User: The target is a PadR family transcriptional regulator from a Clostridiaceae bacterium, possibly just one domain of it. Where does this 81-residue minibinder sit on it?

Target: MYDTLVTLKRGLTEILALRLLLEGDQYGYQFVRLIRERSEGKVSLTEGALYTTLYRLEAAGHVTSEDTLVGLKRRRRYYKISDQGRQYAADEIKKYERLSEGVMAVLHYKPKSKSAK

Starting binder: GPRRVNFDEFKSLLYEVVGLNFSDSTVRMFFDIMKPILNLIALDSDDPDVEPDDEDDDELTVYDQDDFKEMIPFIVESYLQ

Reply: The site spans the target's helical residues V6 to R10 and E47 to R56, neighbouring loop residues Y2 and T46, and an arginine-rich strand from R74 to R77. The binder meets it mainly with its second and third helices. All structures and binding changes here are computed predictions, not observations.

User: What do the binder mutations L40→Q and I41→Y do in helix 2?

Reply: The design ranks lower than the start, which remains the running best. L40 lies against target Y51, Y55 and R77, and I41 against E47 and Y51. The variant has no reliable pose, so its contacts are unknown. Added polarity or bulk may suit this aromatic patch poorly.

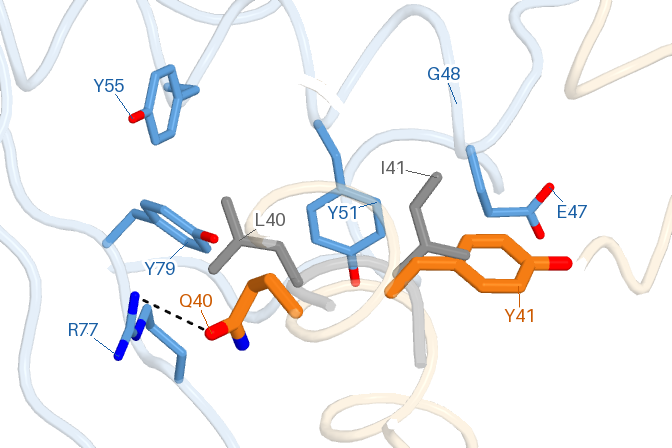
L40→Q and I41→Y near target Y51, Y55 and R77, with old side chains gray, new ones orange and target residues blue. Here and below, any dashes link polar atoms that lie close in one sampled model; the discussion ignores those that don't recur across predictions.

User: What about E70→D and E77→Y in helix 3?

Reply: The rank is about the same, and neither is kept. The shorter D70 gives up a salt bridge to target K9 and only grazes T46. Y77 trades side-chain packing on target R10 for packing on Y2, and its backbone hydrogen-bonds to R10. Losses and gains may cancel.

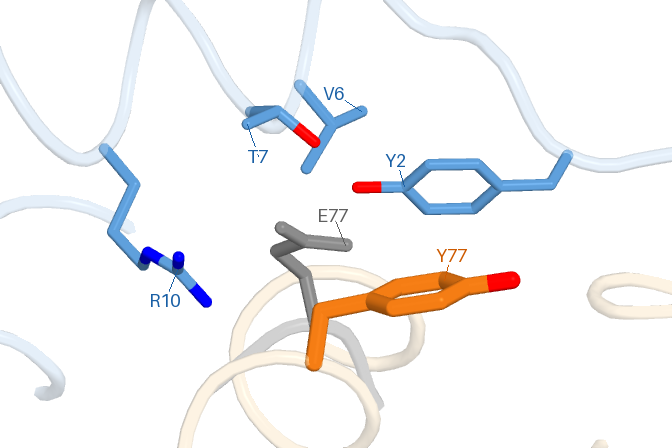
E77→Y beside target Y2 and R10.

User: And L43→A with D44→N, at the end of helix 2?

Reply: This pair ranks lower. Alanine loses most of leucine's packing on target R75 and R77. D44 hydrogen-bonds to target Y51 and the backbone of G28 and Y29, whereas N44 still rests on Y51 but bonds to the R77 backbone instead. Either the lost packing or the lost charge could matter.

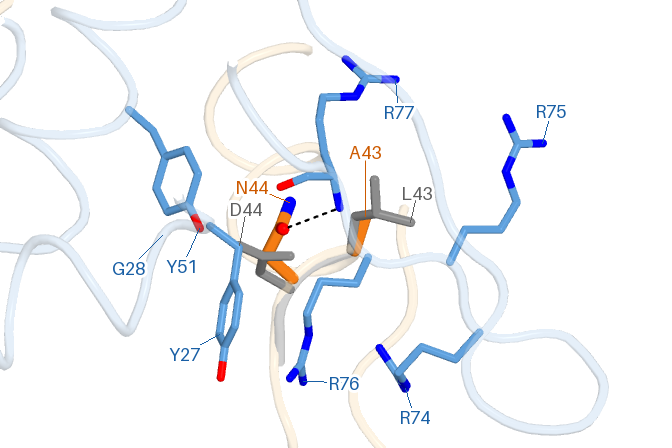
L43→A and D44→N among target G28, Y51, R75 and R77.

User: How do I37→L, I41→V and L80→R fare?

Reply: They rank far lower, with no dependable placement on the target. In the start, I37 fits against target Y51, T52 and Y55, I41 also meets Y51, and L80 just brushes Y2. Side-chain shape may matter near the tyrosines, though the three effects cannot be separated.

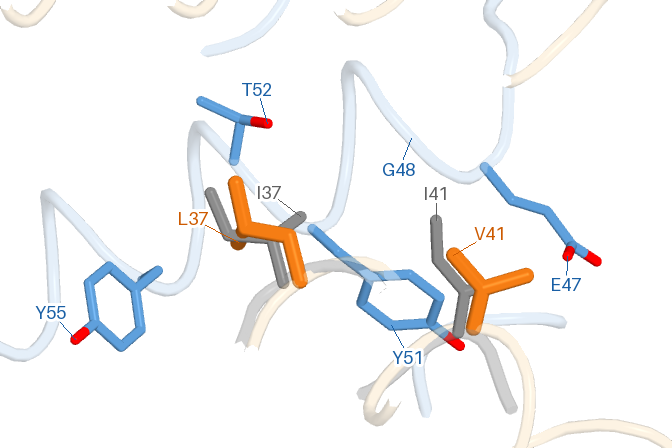
I37→L and I41→V facing target Y51, T52 and Y55.

User: What happens with L40→I and E77→D?

Reply: The design ranks higher and becomes the running best, carrying both forward. I40 keeps leucine's contacts with target Y51, Y55 and R77. D77 still packs on target R10 and adds a salt bridge to it, while binder S78 gains a hydrogen bond to target R56. The shorter acid may align its charge better, but its contribution is not isolated.

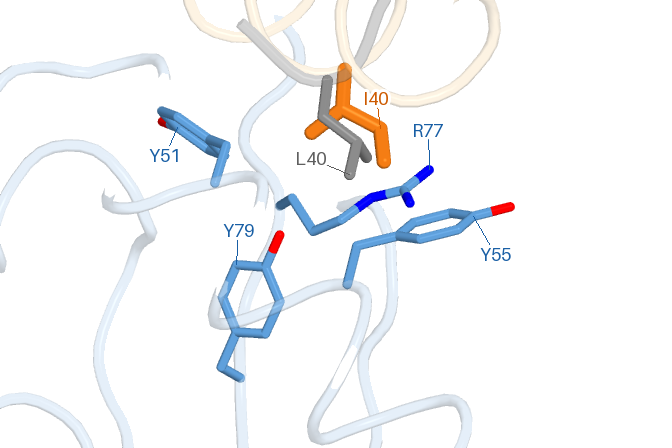
L40→I against target Y51, Y55 and R77.

User: What of I33→L in helix 2 and D46→S in the following loop?

Reply: Together they rank lower than the running best. Either residue at 33 only skims target Y55. D46 has a salt bridge to target R76 and a backbone hydrogen bond to R74, while serine hardly reaches either. Losing that grip is the likelier cause.

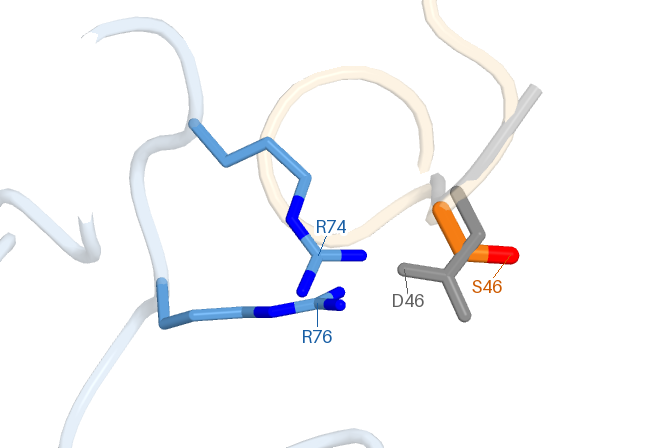
D46→S next to target R74 and R76.

User: And D46→N with P48→A in that loop?

Reply: The rank holds about level, so the running best stays. N46 replaces the salt bridge with a hydrogen bond to target R76, and the backbone of binder S45 gains another to it. Position 48 loses only a faint touch on target R74. A polar contact with R76 may be enough, even without charge.

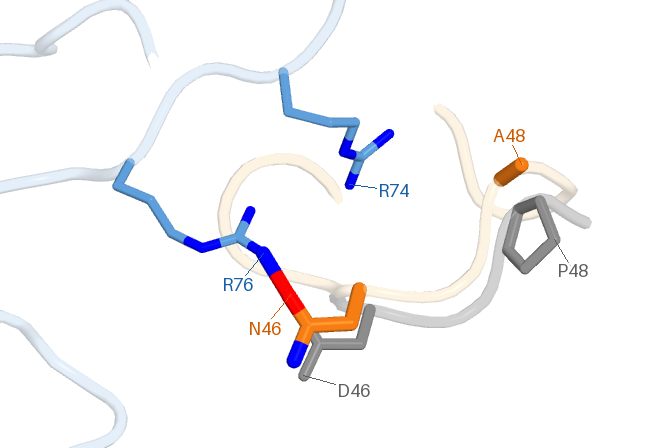
D46→N and P48→A near target R74 and R76.

User: What do V17→F in helix 1 and F74→K in helix 3 do?

Reply: This variant ranks far lower, and its pose is uncertain. V17 is marginal, grazing target M1, but F74 nestles among target V6, K9, R10, A49 and T52. Lysine would bring positive charge beside K9 and R10, a plausible penalty, although the bulkier F17 may contribute.

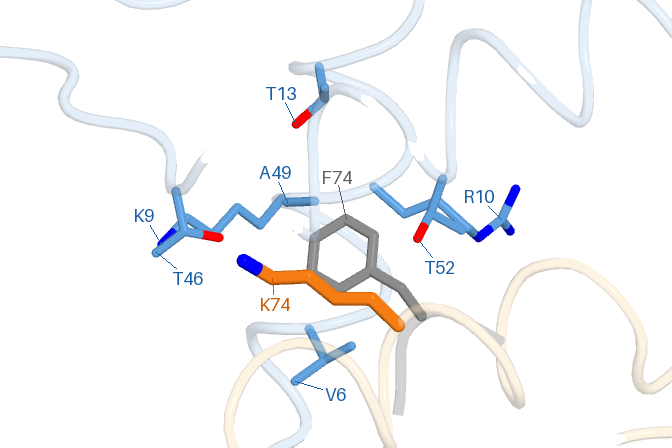
F74→K, laid onto the earlier design's pose, among target K9, R10, A49 and T52.

User: How about L43→E, P73→D and F74→L?

Reply: These rank higher, and all three enter the running best. E43 exchanges packing on target D67 and R75 for a salt bridge to R77, despite sitting near the like charge of target D67. Where proline only packed on target V6, D73 also packs on and hydrogen-bonds to Y2. L74 touches less than phenylalanine, retaining target R10 and A49. The new polar contacts may outweigh that loss, but no single mutation can be credited.

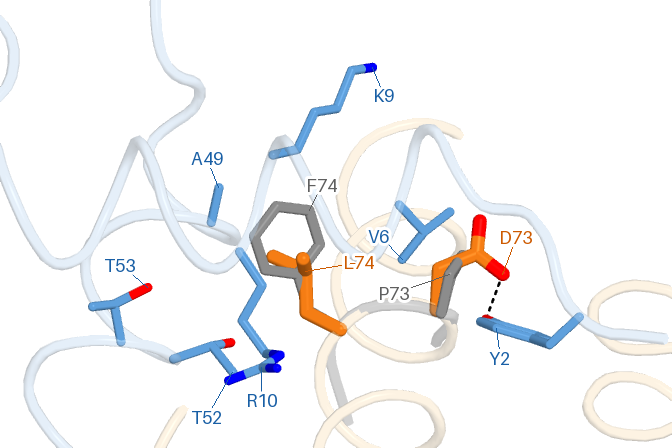
P73→D and F74→L beside target Y2, V6, R10 and A49.

User: What comes of the binder's D67→Y and E70→K in helix 3?

Reply: The result ranks far lower, with no trustworthy pose. In the running best, both acids hydrogen-bond to target T46, and D67 also bonds to the G48 backbone. Tyrosine may crowd this spot, and lysine may be repelled by nearby target K9.

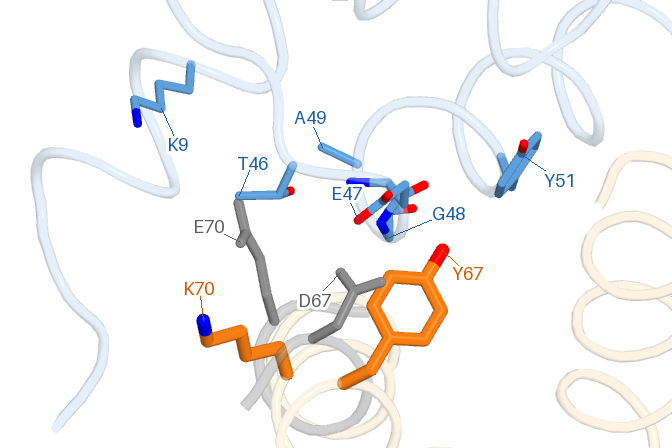
D67→Y and E70→K around target K9, T46 and G48.

User: And V18→T in helix 1 with D73→E?

Reply: The rank is essentially unchanged, and neither is adopted. Valine's packing on target Y2 fades to a light touch with T18. E73 keeps the backbone hydrogen bond to Y2 and the packing on target V6, but loses aspartate's side-chain bond to Y2. That bond appears dispensable here.

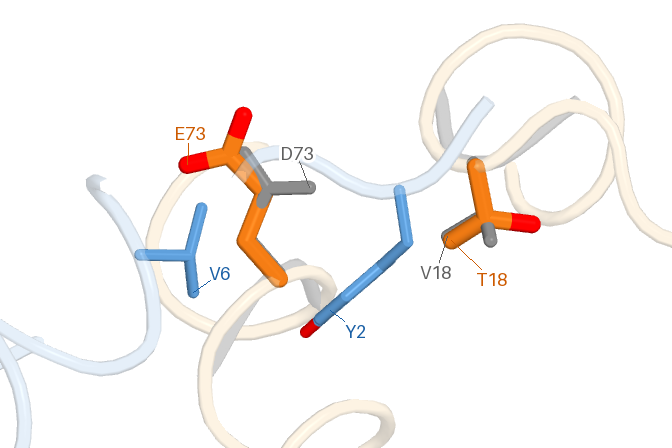
V18→T and D73→E near target Y2 and V6.

User: What about D67→A and I72→T?

Reply: The pair ranks lower. Position 72 has no consistent target contact before or after, while A67 gives up the hydrogen bonds to target T46 and G48. Those bonds are the likelier loss, though T72 could affect the binder's own packing.

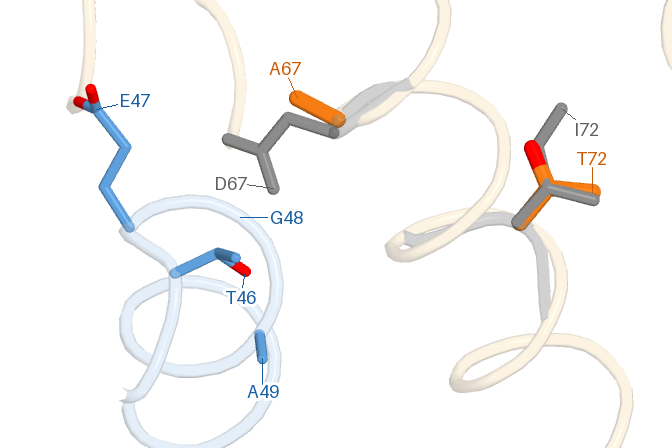
D67→A and I72→T, with target T46 to A49.

User: How do I40→M, I41→V and D67→E compare?

Reply: They rank far lower than the running best. M40 keeps target Y51 and R77 but loses Y55, as do binder P36 and I37. V41 stays on target Y51 and adds E47. E67 still bonds to the target's G48 backbone but merely packs on T46. Losing hold of Y55 and the T46 hydrogen bond may both count.

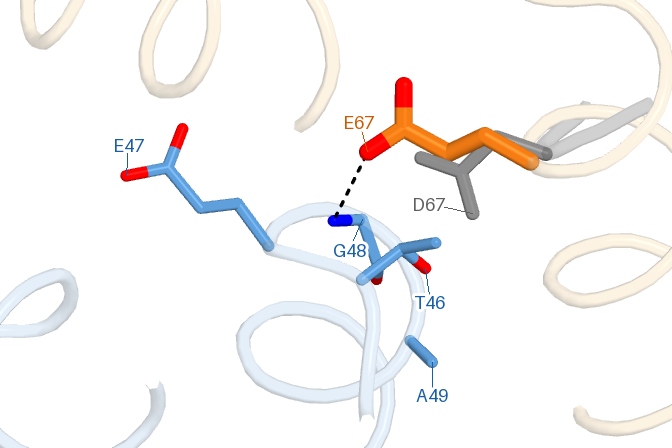
D67→E beside target T46, E47 and G48.

User: And I37→L, D67→P and D73→N?

Reply: This combination ranks far lower and cannot be placed reliably. It alters the residue lying on target Y51, T52 and Y55, and the aspartates bonded to target T46, G48 and Y2. Proline cannot make aspartate's side-chain bonds and may distort helix 3. I37→L has now appeared in two steep drops, though never alone.

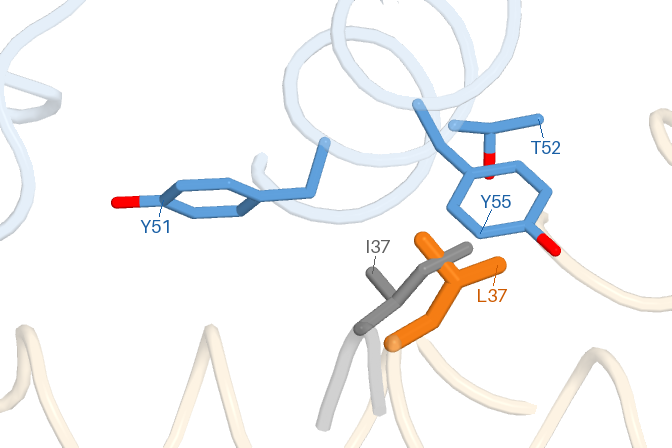
I37→L against target Y51, T52 and Y55.

User: What does V18→T do when paired with S78→E in helix 3?

Reply: The design ranks higher, and both join the running best. T18 packs on target Y2 as valine did. S78 scarcely reaches target R10 and R56, whereas E78 packs on both and forms a salt bridge with R56. Since V18→T was part of a level trial earlier, the longer, charged glutamate probably supplies the gain.

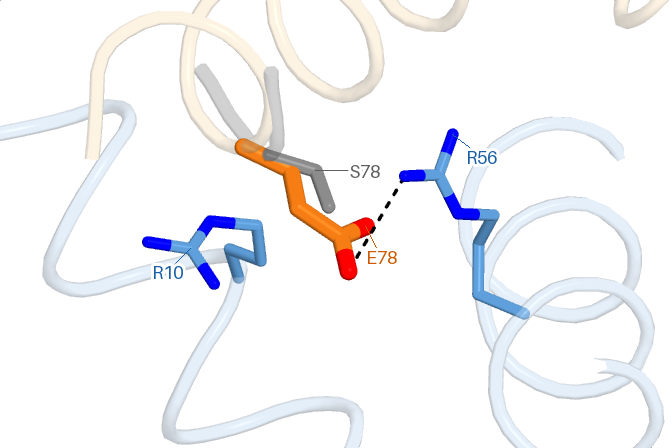
S78→E with target R10 and R56.

User: What about the loop mutations D46→E and E55→P?

Reply: They rank about level and are not kept. D46 now forms salt bridges with target R74 and R76, and E46 retains just the one to R76. Position 55 stays off the interface. Again, contact with R76 seems sufficient.

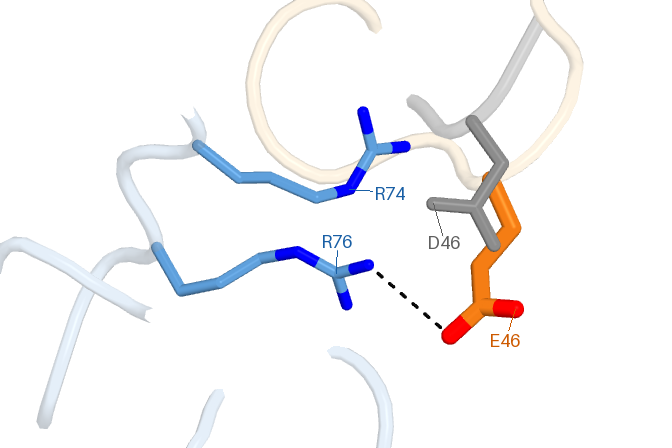
D46→E near target R74 and R76.

User: Which design is best overall?

Reply: It carries V18→T, L40→I, L43→E, P73→D, F74→L, E77→D and S78→E. It ranks far higher than the start, and its interface is predicted with confidence.

Final binder: GPRRVNFDEFKSLLYEVTGLNFSDSTVRMFFDIMKPILNIIAEDSDDPDVEPDDEDDDELTVYDQDDFKEMIDLIVDEYLQ

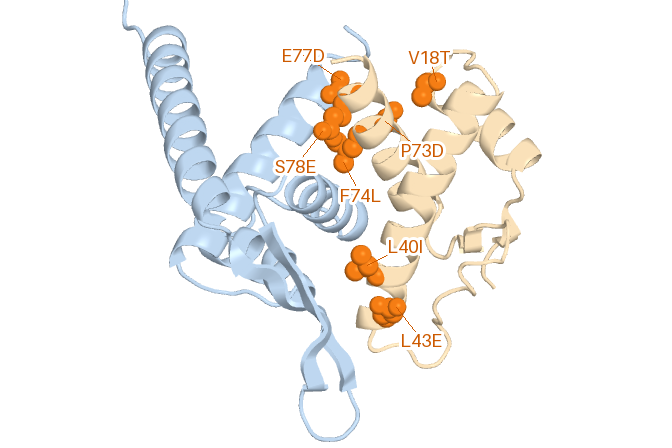
The whole final complex, with the target pale blue, the binder pale orange and side chains that differ from the start as orange spheres.

User: What does this target want from a binder?

Reply: The predictions favor a hydrophobic patch surrounded by acids. Isoleucines at binder positions 37, 40 and 41 cover the target surface around Y51 and Y55, and a nonpolar residue at 74 sits by target R10 and A49. Binder E43, D77 and E78 pair with target R77, R10 and R56, respectively. Aspartate is favored at binder 44, by target Y51, and at 67, by target T46 and G48. Position 46 needs a polar group that reaches target R76, and 73 accepts either acid near target Y2.

Most of this rests on grouped mutations, but the predictions argue against lysine at binder 70 or 74, trimming 43 or 46 to a very small side chain, replacing the binder's D67, and reshaping I37 or I41, even conservatively.